Target, a thioesterase domain-containing protein: MIFPANLTLDTLNNLGKGSMTDFLDIKFTKIGEDYLEATMPVDSRTKQPLGLLHGGANIVLAETLGSVAATCLVDHQKQYCVGLEINANHLKSVKAGYVTGITKPIHIGKKTQVWEIKIYTDQKELSCISRITMAVIDKK
Starting binder, a nanobody: QVQLVESGGGLVRTGGSLRLSCAASGSTFSLPPIKWYRQAPGLQREWIATIVSNGRIYYASSVEGRFTGSRENEETVYLYLNNLEPEDTAVYYCEVWLPAEDTTYWGQGTQVTVSS

Folding the sequences together gives this model.
């Protein structure tokens, strides 16, 4: 288990209260040994004008997963994480239902972390692959 | 490993109601989205509802307006079956997919029988 033993889904889901994460109804659903899992609805809040899930909404889900996971691995009294770069390839359009994202670490360094995010349709098909680089910043 | 246990099935007369439950075990965290299916004798398994962790619920057109899903907590969901007809007679299953493991878990099913 790479995450703190006392980490709970309530803690994770309360991090986004009052923010974009909350507005889009992104919910963490599982804390694995080395991954986090979350869902995001496909509805008027996350759709682009032609009625498909917006590629940018996928990126919000990916950013949320990677940044929260990275933050869980640092000492909050001494450090915090900020996103440095994110990339994504959108592989399949989605027009209804929900998507599920999973983040796993690629690199956990002292000053940087790199996380992979895979996003799946509610029919279990890969719809987006993303990678985020997080900078680890010391608090003054 | 996740284990799913359905309960609440039984014999009911036409027009009656039942509450099915699906309870997870083997995990101390929130359930992923739970899907409900049913299988009548001689027919293929039919999707009927999906309960997402954010409380949103999707229904098949065949049951919309009569069946209502809800999430009780992180481990338990319900499916309320109202205005039951003999055609609703089936074994009802819940299903969970864990994408990280690429594994689908099914419950053992609970029998619903609707008599005329």
């Amino acid at each position: 288990m790479i995450f703190p033993a006392n980490l709970t889904l309530d803690t994770l889901n309360n991090l986004g209260k009052g923010s974009m994460t909350d507005f889009l109804d992104i919910k963490f659903t599982k804390i694995g040994e080395d991954y986090l899992e979350a869902t995001m609805p496909v509805d008027s809040r996350t759709k682009q004008p032609l009625g498909l899930l917006h590629g940018g909404a996928n990126i919000v889900l990916a950013e949320t997963l990677g940044s929260v996971a990275a933050t869980c691995l640092v000492d909050h009294q001494k450090q915090y994480c900020v996103g440095l770069e994110i990339n994504a390839n959108h592989l399949k359009s989605v027009k209804a239902g929900y998507v599920t994202g999973i983040t796993k670490p690629i690199h956990i360094g002292k000053k940087t972390q790199v996380w992979e995010i895979k996003i799946y349709t509610d029919q279990k098909e890969l719809s987006c692959i993303s990678r985020i680089t997080m900078a680890v910043i010391d608090k003054k | 490993q996740v284990q799913l246990v359905e309960s609440g099935g039984g014999l009911v007369r036409t027009g009656g109601s039942l509450r099915l439950s699906c309870a997870a075990s083997g995990s101390t965290f929130s359930l992923p989205p739970i899907k409900w299916y049913r299988q009548a004798p001689g027919l293929q398994r039919e999707w009927i509802a999906t309960i997402v962790s954010n409380g949103r619920i999707y229904y098949a057109s065949s049951v919309e307006g009569r069946f209502t899903g809800s999430r009780e907590n992180e481990e338990t969901v319900y499916l309320y079956l109202n205005n039951l007809e003999p055609e609703d007679t089936a074994v009802y299953y819940c299903e969970v997919w864990l994408p990280a493991e690429d594994t689908t878990y099914w419950g053992q099913g609970t029998q619903v029988t609707v008599s005329s």

Both chains are numbered sequentially from the first residue shown, so the nanobody numbers do not follow an antibody scheme. Thioesterases are enzymes that cleave thioester bonds. Every structure and every ranking below is computed, and nothing here has been measured at the bench.

The site on the target is a mostly stranded surface with loops at its edges. It mixes charge with a few greasy or aromatic patches: K27, K30 and K124 are positive, D25, E37 and D122 are negative, and L9, Y98, I102 and Y120 offer nonpolar surface. In the starting model, CDR1 of the binder places F29 and S30 against the target's L9, and P33 against T39 and Y98, while K35 H-bonds to the backbone of D122. In CDR2, T50 and V52 lie against Y98, S53 H-bonds to T39, N54 touches K27, and Y58 H-bonds to the backbone of G97. In CDR3, E95 forms a salt bridge with K124 and T104 H-bonds to the same lysine. W97 covers Y120 and K124, P99 sits among E37, T100, I102 and Y120, and A100 touches Y35.

The first variant carries P32I, in CDR1. It is a far better predicted binder than the starting design and becomes the parent. P32 has no steady contact with the target, whereas I32 rests against T29. Two neighbors also gain contacts in the model: the binder's L31 reaches T29, and its L98 reaches K30. A likely reason is that isoleucine offers more nonpolar surface than proline at a spot that was contributing little.

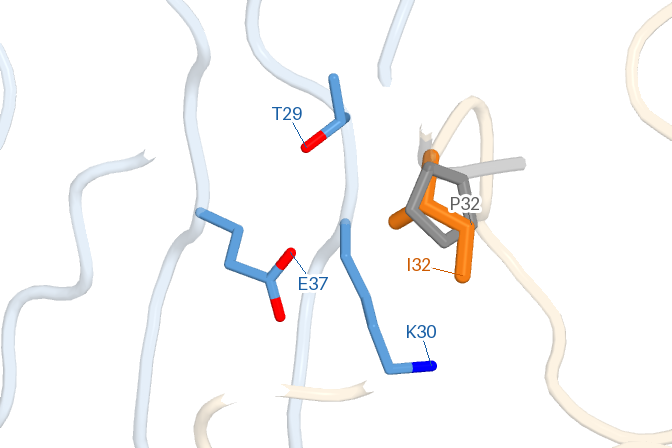
Close-up of P32I, with the old side chain in gray, the new one in orange and the target's T29, K30 and E37 in blue. The close-ups each come from a single predicted structure, whose polar contacts are dashed; a bond that most other predictions lack is treated as absent in the text.

The next variant carries L98V, in CDR3. It is a poorer predicted binder, so the parent stays. L98 lies along the target's K30, probably against the aliphatic part of that long side chain. V98 only grazes K30 and Y35. Valine is shorter than leucine, and the lost reach may account for the drop.

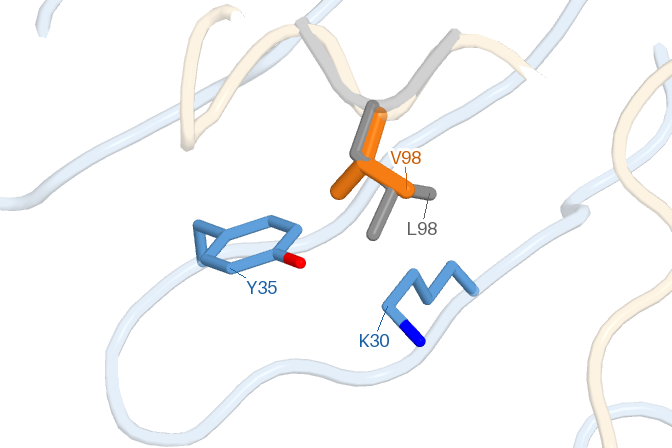
Close-up of L98V, with the target's K30 and Y35.

Now two mutations come together: P33K in CDR1 and L98F in CDR3. The pair makes a far poorer predicted binder, and the parent is unchanged. P33 touches T39 and Y98. K33 keeps Y98 and adds a salt bridge with E37, but T39 is lost. F98 still lies on K30, and nearby E101 gains a salt bridge with that lysine, while L31 loses T29. The new charge pairs evidently do not rescue the design. Giving up a compact nonpolar residue at 33 may be part of the cost, but the two mutations are not separated here.

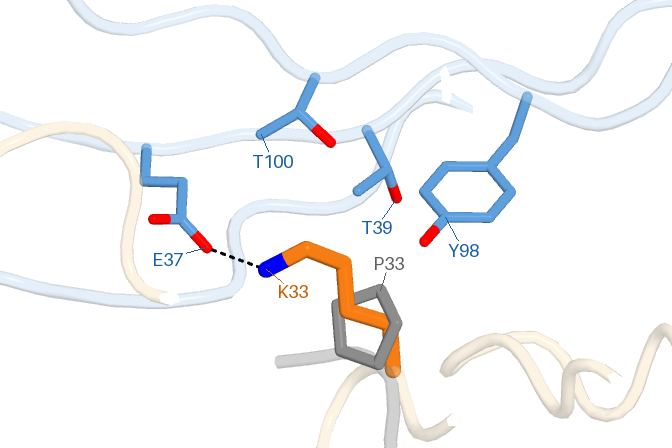
Close-up of P33K, with the target's E37, T39, Y98 and T100.

Two neighbors in CDR2 change next, V52A and S53Q. This double variant is a far poorer predicted binder, and the parent stays in place. In the parent, V52 rests on the ring of Y98 and S53 sits loosely near K27, T29 and T39. With A52 and Q53 the model no longer settles on a reliable placement, so there are no new contacts to read. Alanine has less nonpolar surface to offer Y98, which may contribute, though the longer Q53 could matter as much.

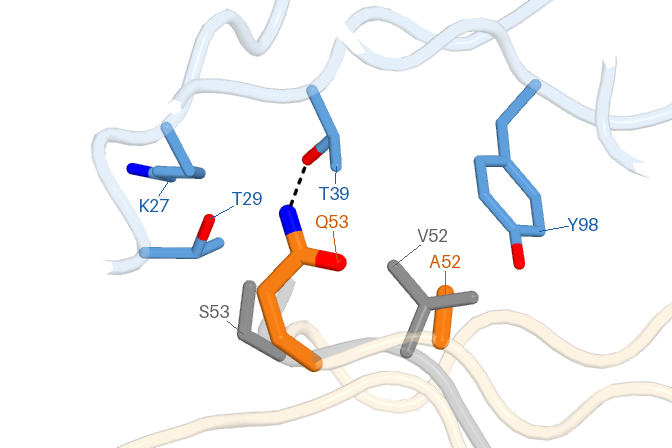
Close-up of V52A and S53Q, with the target's K27, T29, T39 and Y98.

The following variant combines L31K in CDR1 with Y58I in CDR2. It is a poorer predicted binder than the parent, which is kept. L31 touches L9 and T29 and shares a backbone-to-backbone H-bond with T29; K31 merely brushes T29. Y58 H-bonds to the backbone of G97 and covers G97 and Y98, while I58 keeps only G97. Small gains appear elsewhere, among them an H-bond from R56 to the backbone of V42. The pair swaps a nonpolar side chain for a charged one and removes a tyrosine's polar group, and either loss could weigh on the prediction.

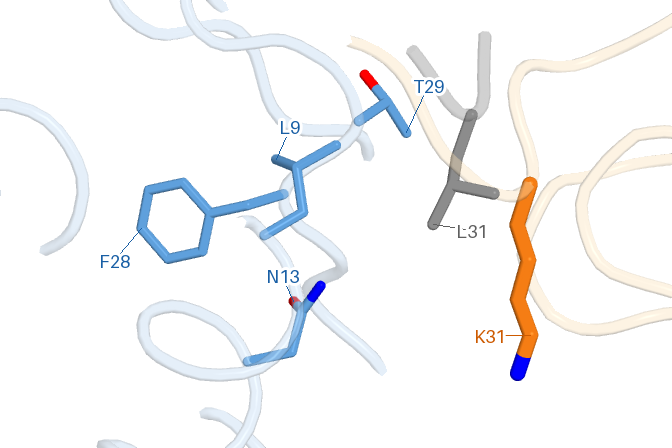
Close-up of L31K, with the target's L9, N13, F28 and T29.

N54S, in CDR2, is tried alone. The variant is a far poorer predicted binder, and the parent carries on. N54 lies against D25 in the parent, and with S54 the model finds no dependable placement. Serine is smaller than asparagine and may fill this spot less well, but a change this modest does not obviously explain so large a drop.

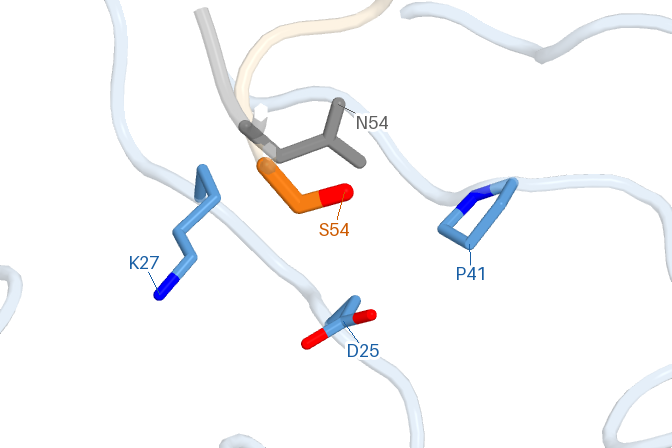
Close-up of N54S, with the target's D25, K27 and P41.

S30G, in CDR1, follows. This variant is a better predicted binder and becomes the new parent. The contacts do not say why: S30 and G30 both sit only loosely near L9 and T29. Glycine removes a small polar side chain that was doing little at the interface, and anything beyond that is guesswork.

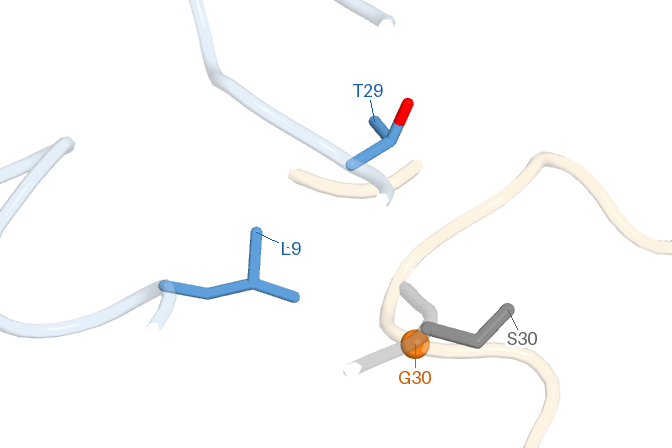
Close-up of S30G, with the target's L9 and T29.

The next variant joins L31F in CDR1 to E95D in CDR3. It is a far poorer predicted binder, and the S30G parent remains. F31 loses L9 and the backbone H-bond to T29, keeping only a glancing touch on T29, although G30 picks up a backbone H-bond with T29 instead. D95 no longer reaches K124, so that salt bridge disappears. I32 also loses T29, and R56 loses D25 and P41. Aspartate carries the same charge as glutamate on a shorter side chain, which may be why it falls short of K124. How the penalty divides between the two mutations is unknown.

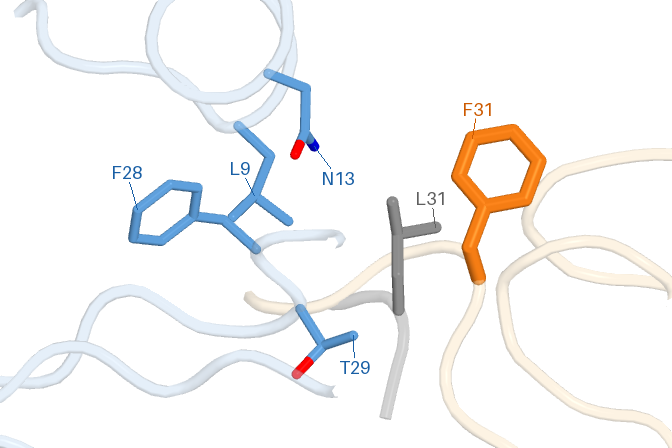
Close-up of L31F, with the target's L9, N13, F28 and T29.

Y58W, in CDR2, is a single change. It gives a poorer predicted binder, and the parent holds. W58 still covers G97 and Y98, but the H-bond to the backbone of G97 is gone. Two neighboring H-bonds vanish as well, S53 to T39 and N54 to D25. Since the aromatic contact survives, the lost polar contacts are the likelier source of the decline.

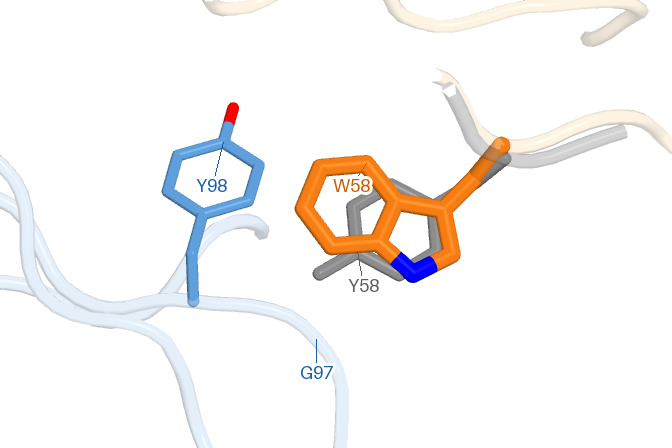
Close-up of Y58W, with the target's G97 and Y98.

Another CDR2 pair comes next, N54R with Y58A. The result is a poorer predicted binder, and the parent is retained. N54 H-bonds to D25 and touches K27, while R54 makes no steady contact. A58 stays near G97 and Y98 but cannot replace tyrosine's H-bond. K35 gains a salt bridge with D122, yet P33 loses Y98 and S53 loses its H-bond to T39. Arginine's positive charge close to K27 may be unwelcome, and alanine gives up both the ring and the hydroxyl of Y58; the pair does not show which matters more.

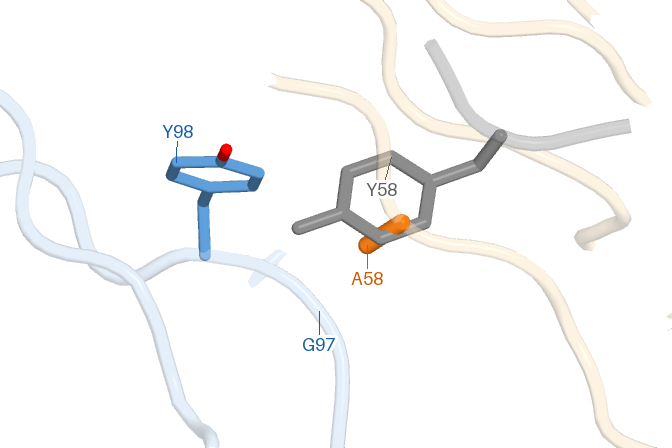
Close-up of Y58A, with the target's G97 and Y98.

S53G in CDR2 and L98E in CDR3 are then introduced together. The variant is a better predicted binder and becomes the parent. G53 loses the H-bond that S53 makes to T39 and only grazes K27. E98 trades the nonpolar contact of L98 for a salt bridge with K30, though it also sits near the like-charged E37. R56 loses D25 and P41, and P99 loses I102. The new salt bridge is a plausible source of the gain, but S53G was never tested by itself, so the credit stays shared.

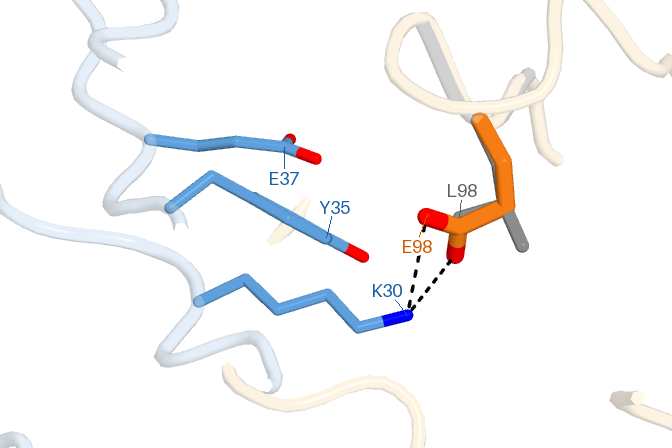
Close-up of L98E, with the target's K30, Y35 and E37.

N54S returns on this new parent. This time the variant is about as good a predicted binder as the parent, and it is not carried forward. S54 keeps an H-bond to D25 and a contact with K27, losing only some of the packing against D25. A small polar side chain therefore seems enough here. The same mutation fares far worse on the earlier parent, which still has S30, S53 and L98, and the contacts do not reveal which of those differences matters.

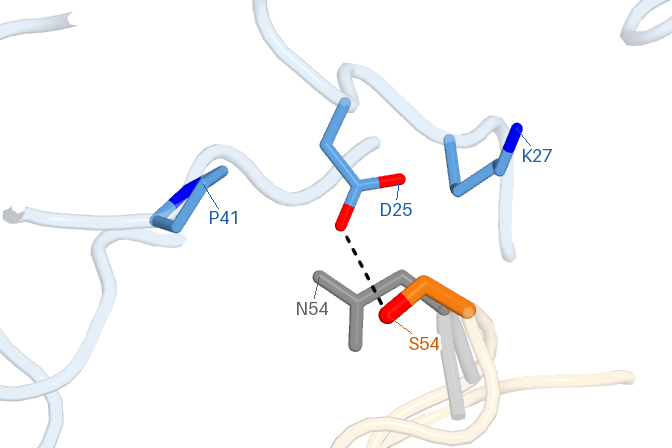
Close-up of N54S on the newer parent, with the target's D25, K27 and P41.

E95P, in CDR3, is tested alone. It makes a far poorer predicted binder, and the parent stays. E95 forms a salt bridge with K124; P95 has no steady contact with the target. Proline has no charge to offer the lysine, so the lost salt bridge is a reasonable explanation.

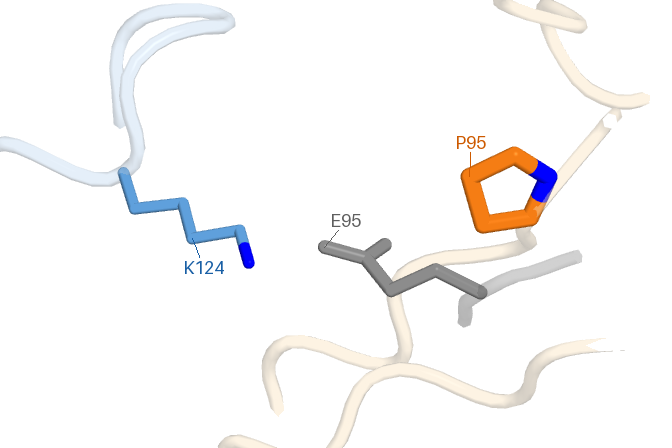
Close-up of E95P, with the target's K124.

V52T, in CDR2, comes next. The variant is level with the parent as a predicted binder, and the parent is kept. V52 and T52 both rest against Y98. The two side chains are close in size and shape, which probably explains why so little changes.

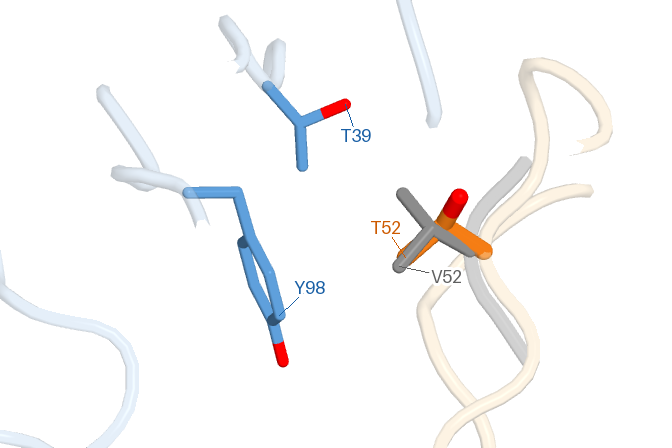
Close-up of V52T, with the target's T39 and Y98.

R56K, also in CDR2, is a comparable predicted binder to the parent and is not adopted. R56 only skims D43 in this parent, and K56 makes no steady contact. The swap preserves the positive charge and disturbs little, so a flat result is unsurprising.

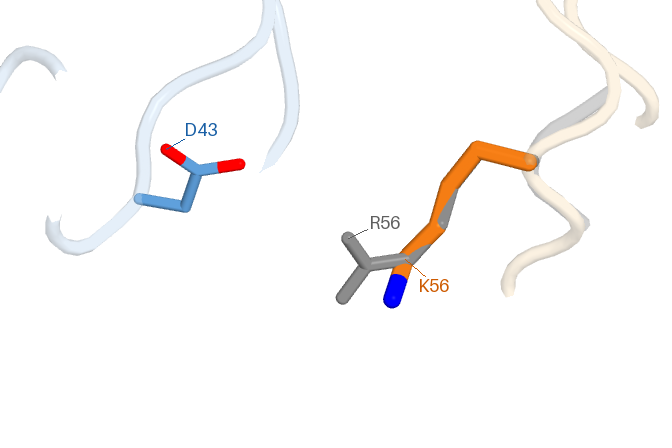
Close-up of R56K, with the target's D43.

T50N in CDR2 and P99L in CDR3 are paired. Together they give essentially the same predicted binder, and the parent stands. N50 still touches Y98. L99 keeps E37 and Y120 and adds T100 and I102. R56 regains D25 and P41, while N54 lets go of D25. Leucine is nonpolar like proline, which may be why position 99 accepts it, although a pair could also hide effects that cancel.

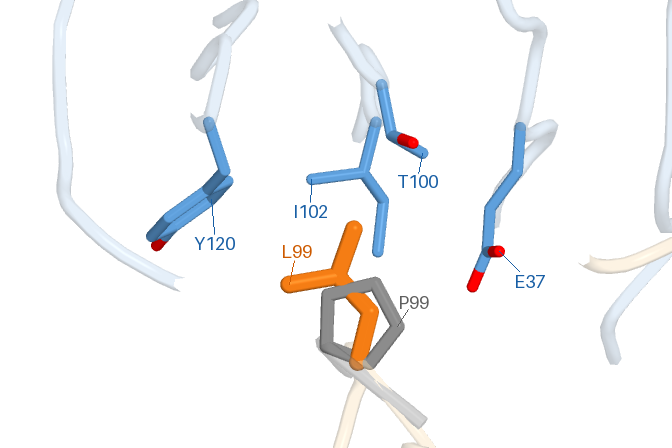
Close-up of P99L, with the target's E37, T100, I102 and Y120.

L31E, in CDR1, is a single mutation. It yields a poorer predicted binder, and the parent is unchanged. E31 keeps L9, T29 and the backbone H-bond with T29 but drops the contact with K27. R56 gains a salt bridge with D25 as N54 loses its packing there. With most contacts at 31 intact, the likeliest explanation is that a charged side chain suits the nonpolar L9 less well than leucine does.

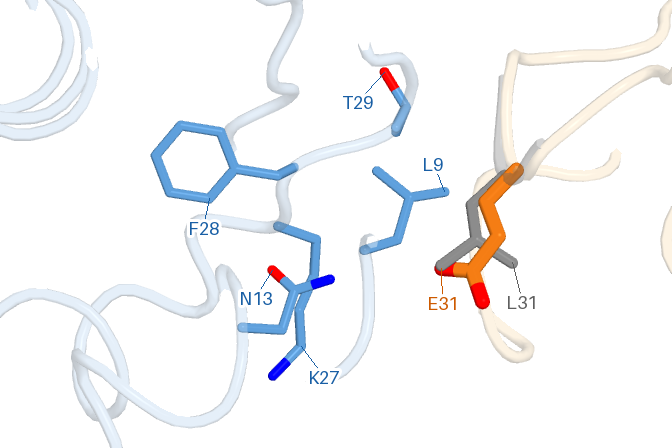
Close-up of L31E, with the target's L9, N13, K27, F28 and T29.

The best design is therefore the parent that carries P32I, S30G, S53G and L98E, and it is a far better predicted binder than the starting nanobody.

Final design: QVQLVESGGGLVRTGGSLRLSCAASGSTFGLIPIKWYRQAPGLQREWIATIVGNGRIYYASSVEGRFTGSRENEETVYLYLNNLEPEDTAVYYCEVWEPAEDTTYWGQGTQVTVSS

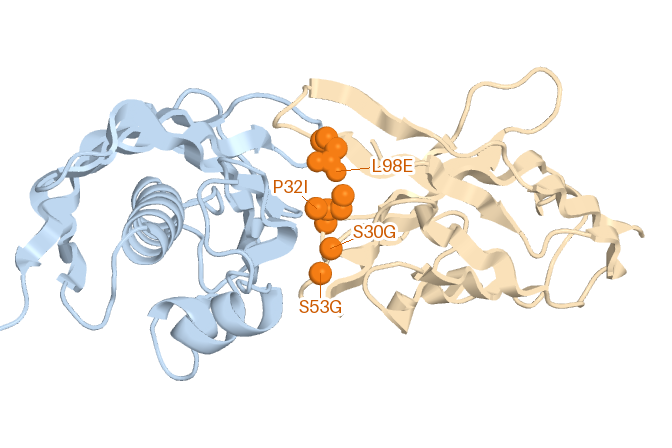
The whole final complex, with the target in pale blue, the binder in pale orange and the side chains that differ from the start as orange spheres.

What this target wants, as far as the predictions go, is a binder that sets nonpolar side chains on its greasy patches and matches its lysines with acids. In CDR1, the predictions favor leucine at 31, facing L9, T29 and K27: lysine, phenylalanine and glutamate all accompany poorer results, though only glutamate is tested alone. Isoleucine at 32 is clearly favored over proline, and glycine at 30 over serine, the latter without a visible reason. P33, against T39 and Y98, looks worth keeping, but its only replacement, lysine, arrives with a second mutation.

In CDR2, position 52 accepts valine or threonine against Y98, while alanine appears only in a failing pair. Y58 is best left as tyrosine, which combines an aromatic face for Y98 with an H-bond to the backbone of G97; tryptophan keeps the first, loses the second and is predicted to be poorer. Position 54 calls for a small polar residue near D25 and K27. Asparagine is the safer choice, since serine's result depends on the rest of the design, and arginine is doubtful. Position 56 tolerates arginine or lysine.

In CDR3, glutamate at 95 is the clearest requirement, because it reaches K124; proline there is costly, and aspartate loses the contact. At 98, a side chain long enough to engage K30 is favored over valine, and glutamate's salt bridge is promising, although its gain is shared with S53G. Position 99 should stay nonpolar, facing E37 and Y120, with proline or leucine both plausible. K35, W97, A100 and T104 also hold contacts in the final model, but no variant changes them, so their importance is untested.

The main things to avoid are charge at 31, loss of the acid at 95, and trading away Y58's H-bond. A new salt bridge is no guarantee either: K33 gains one with E37 in a variant that is still predicted to be far poorer.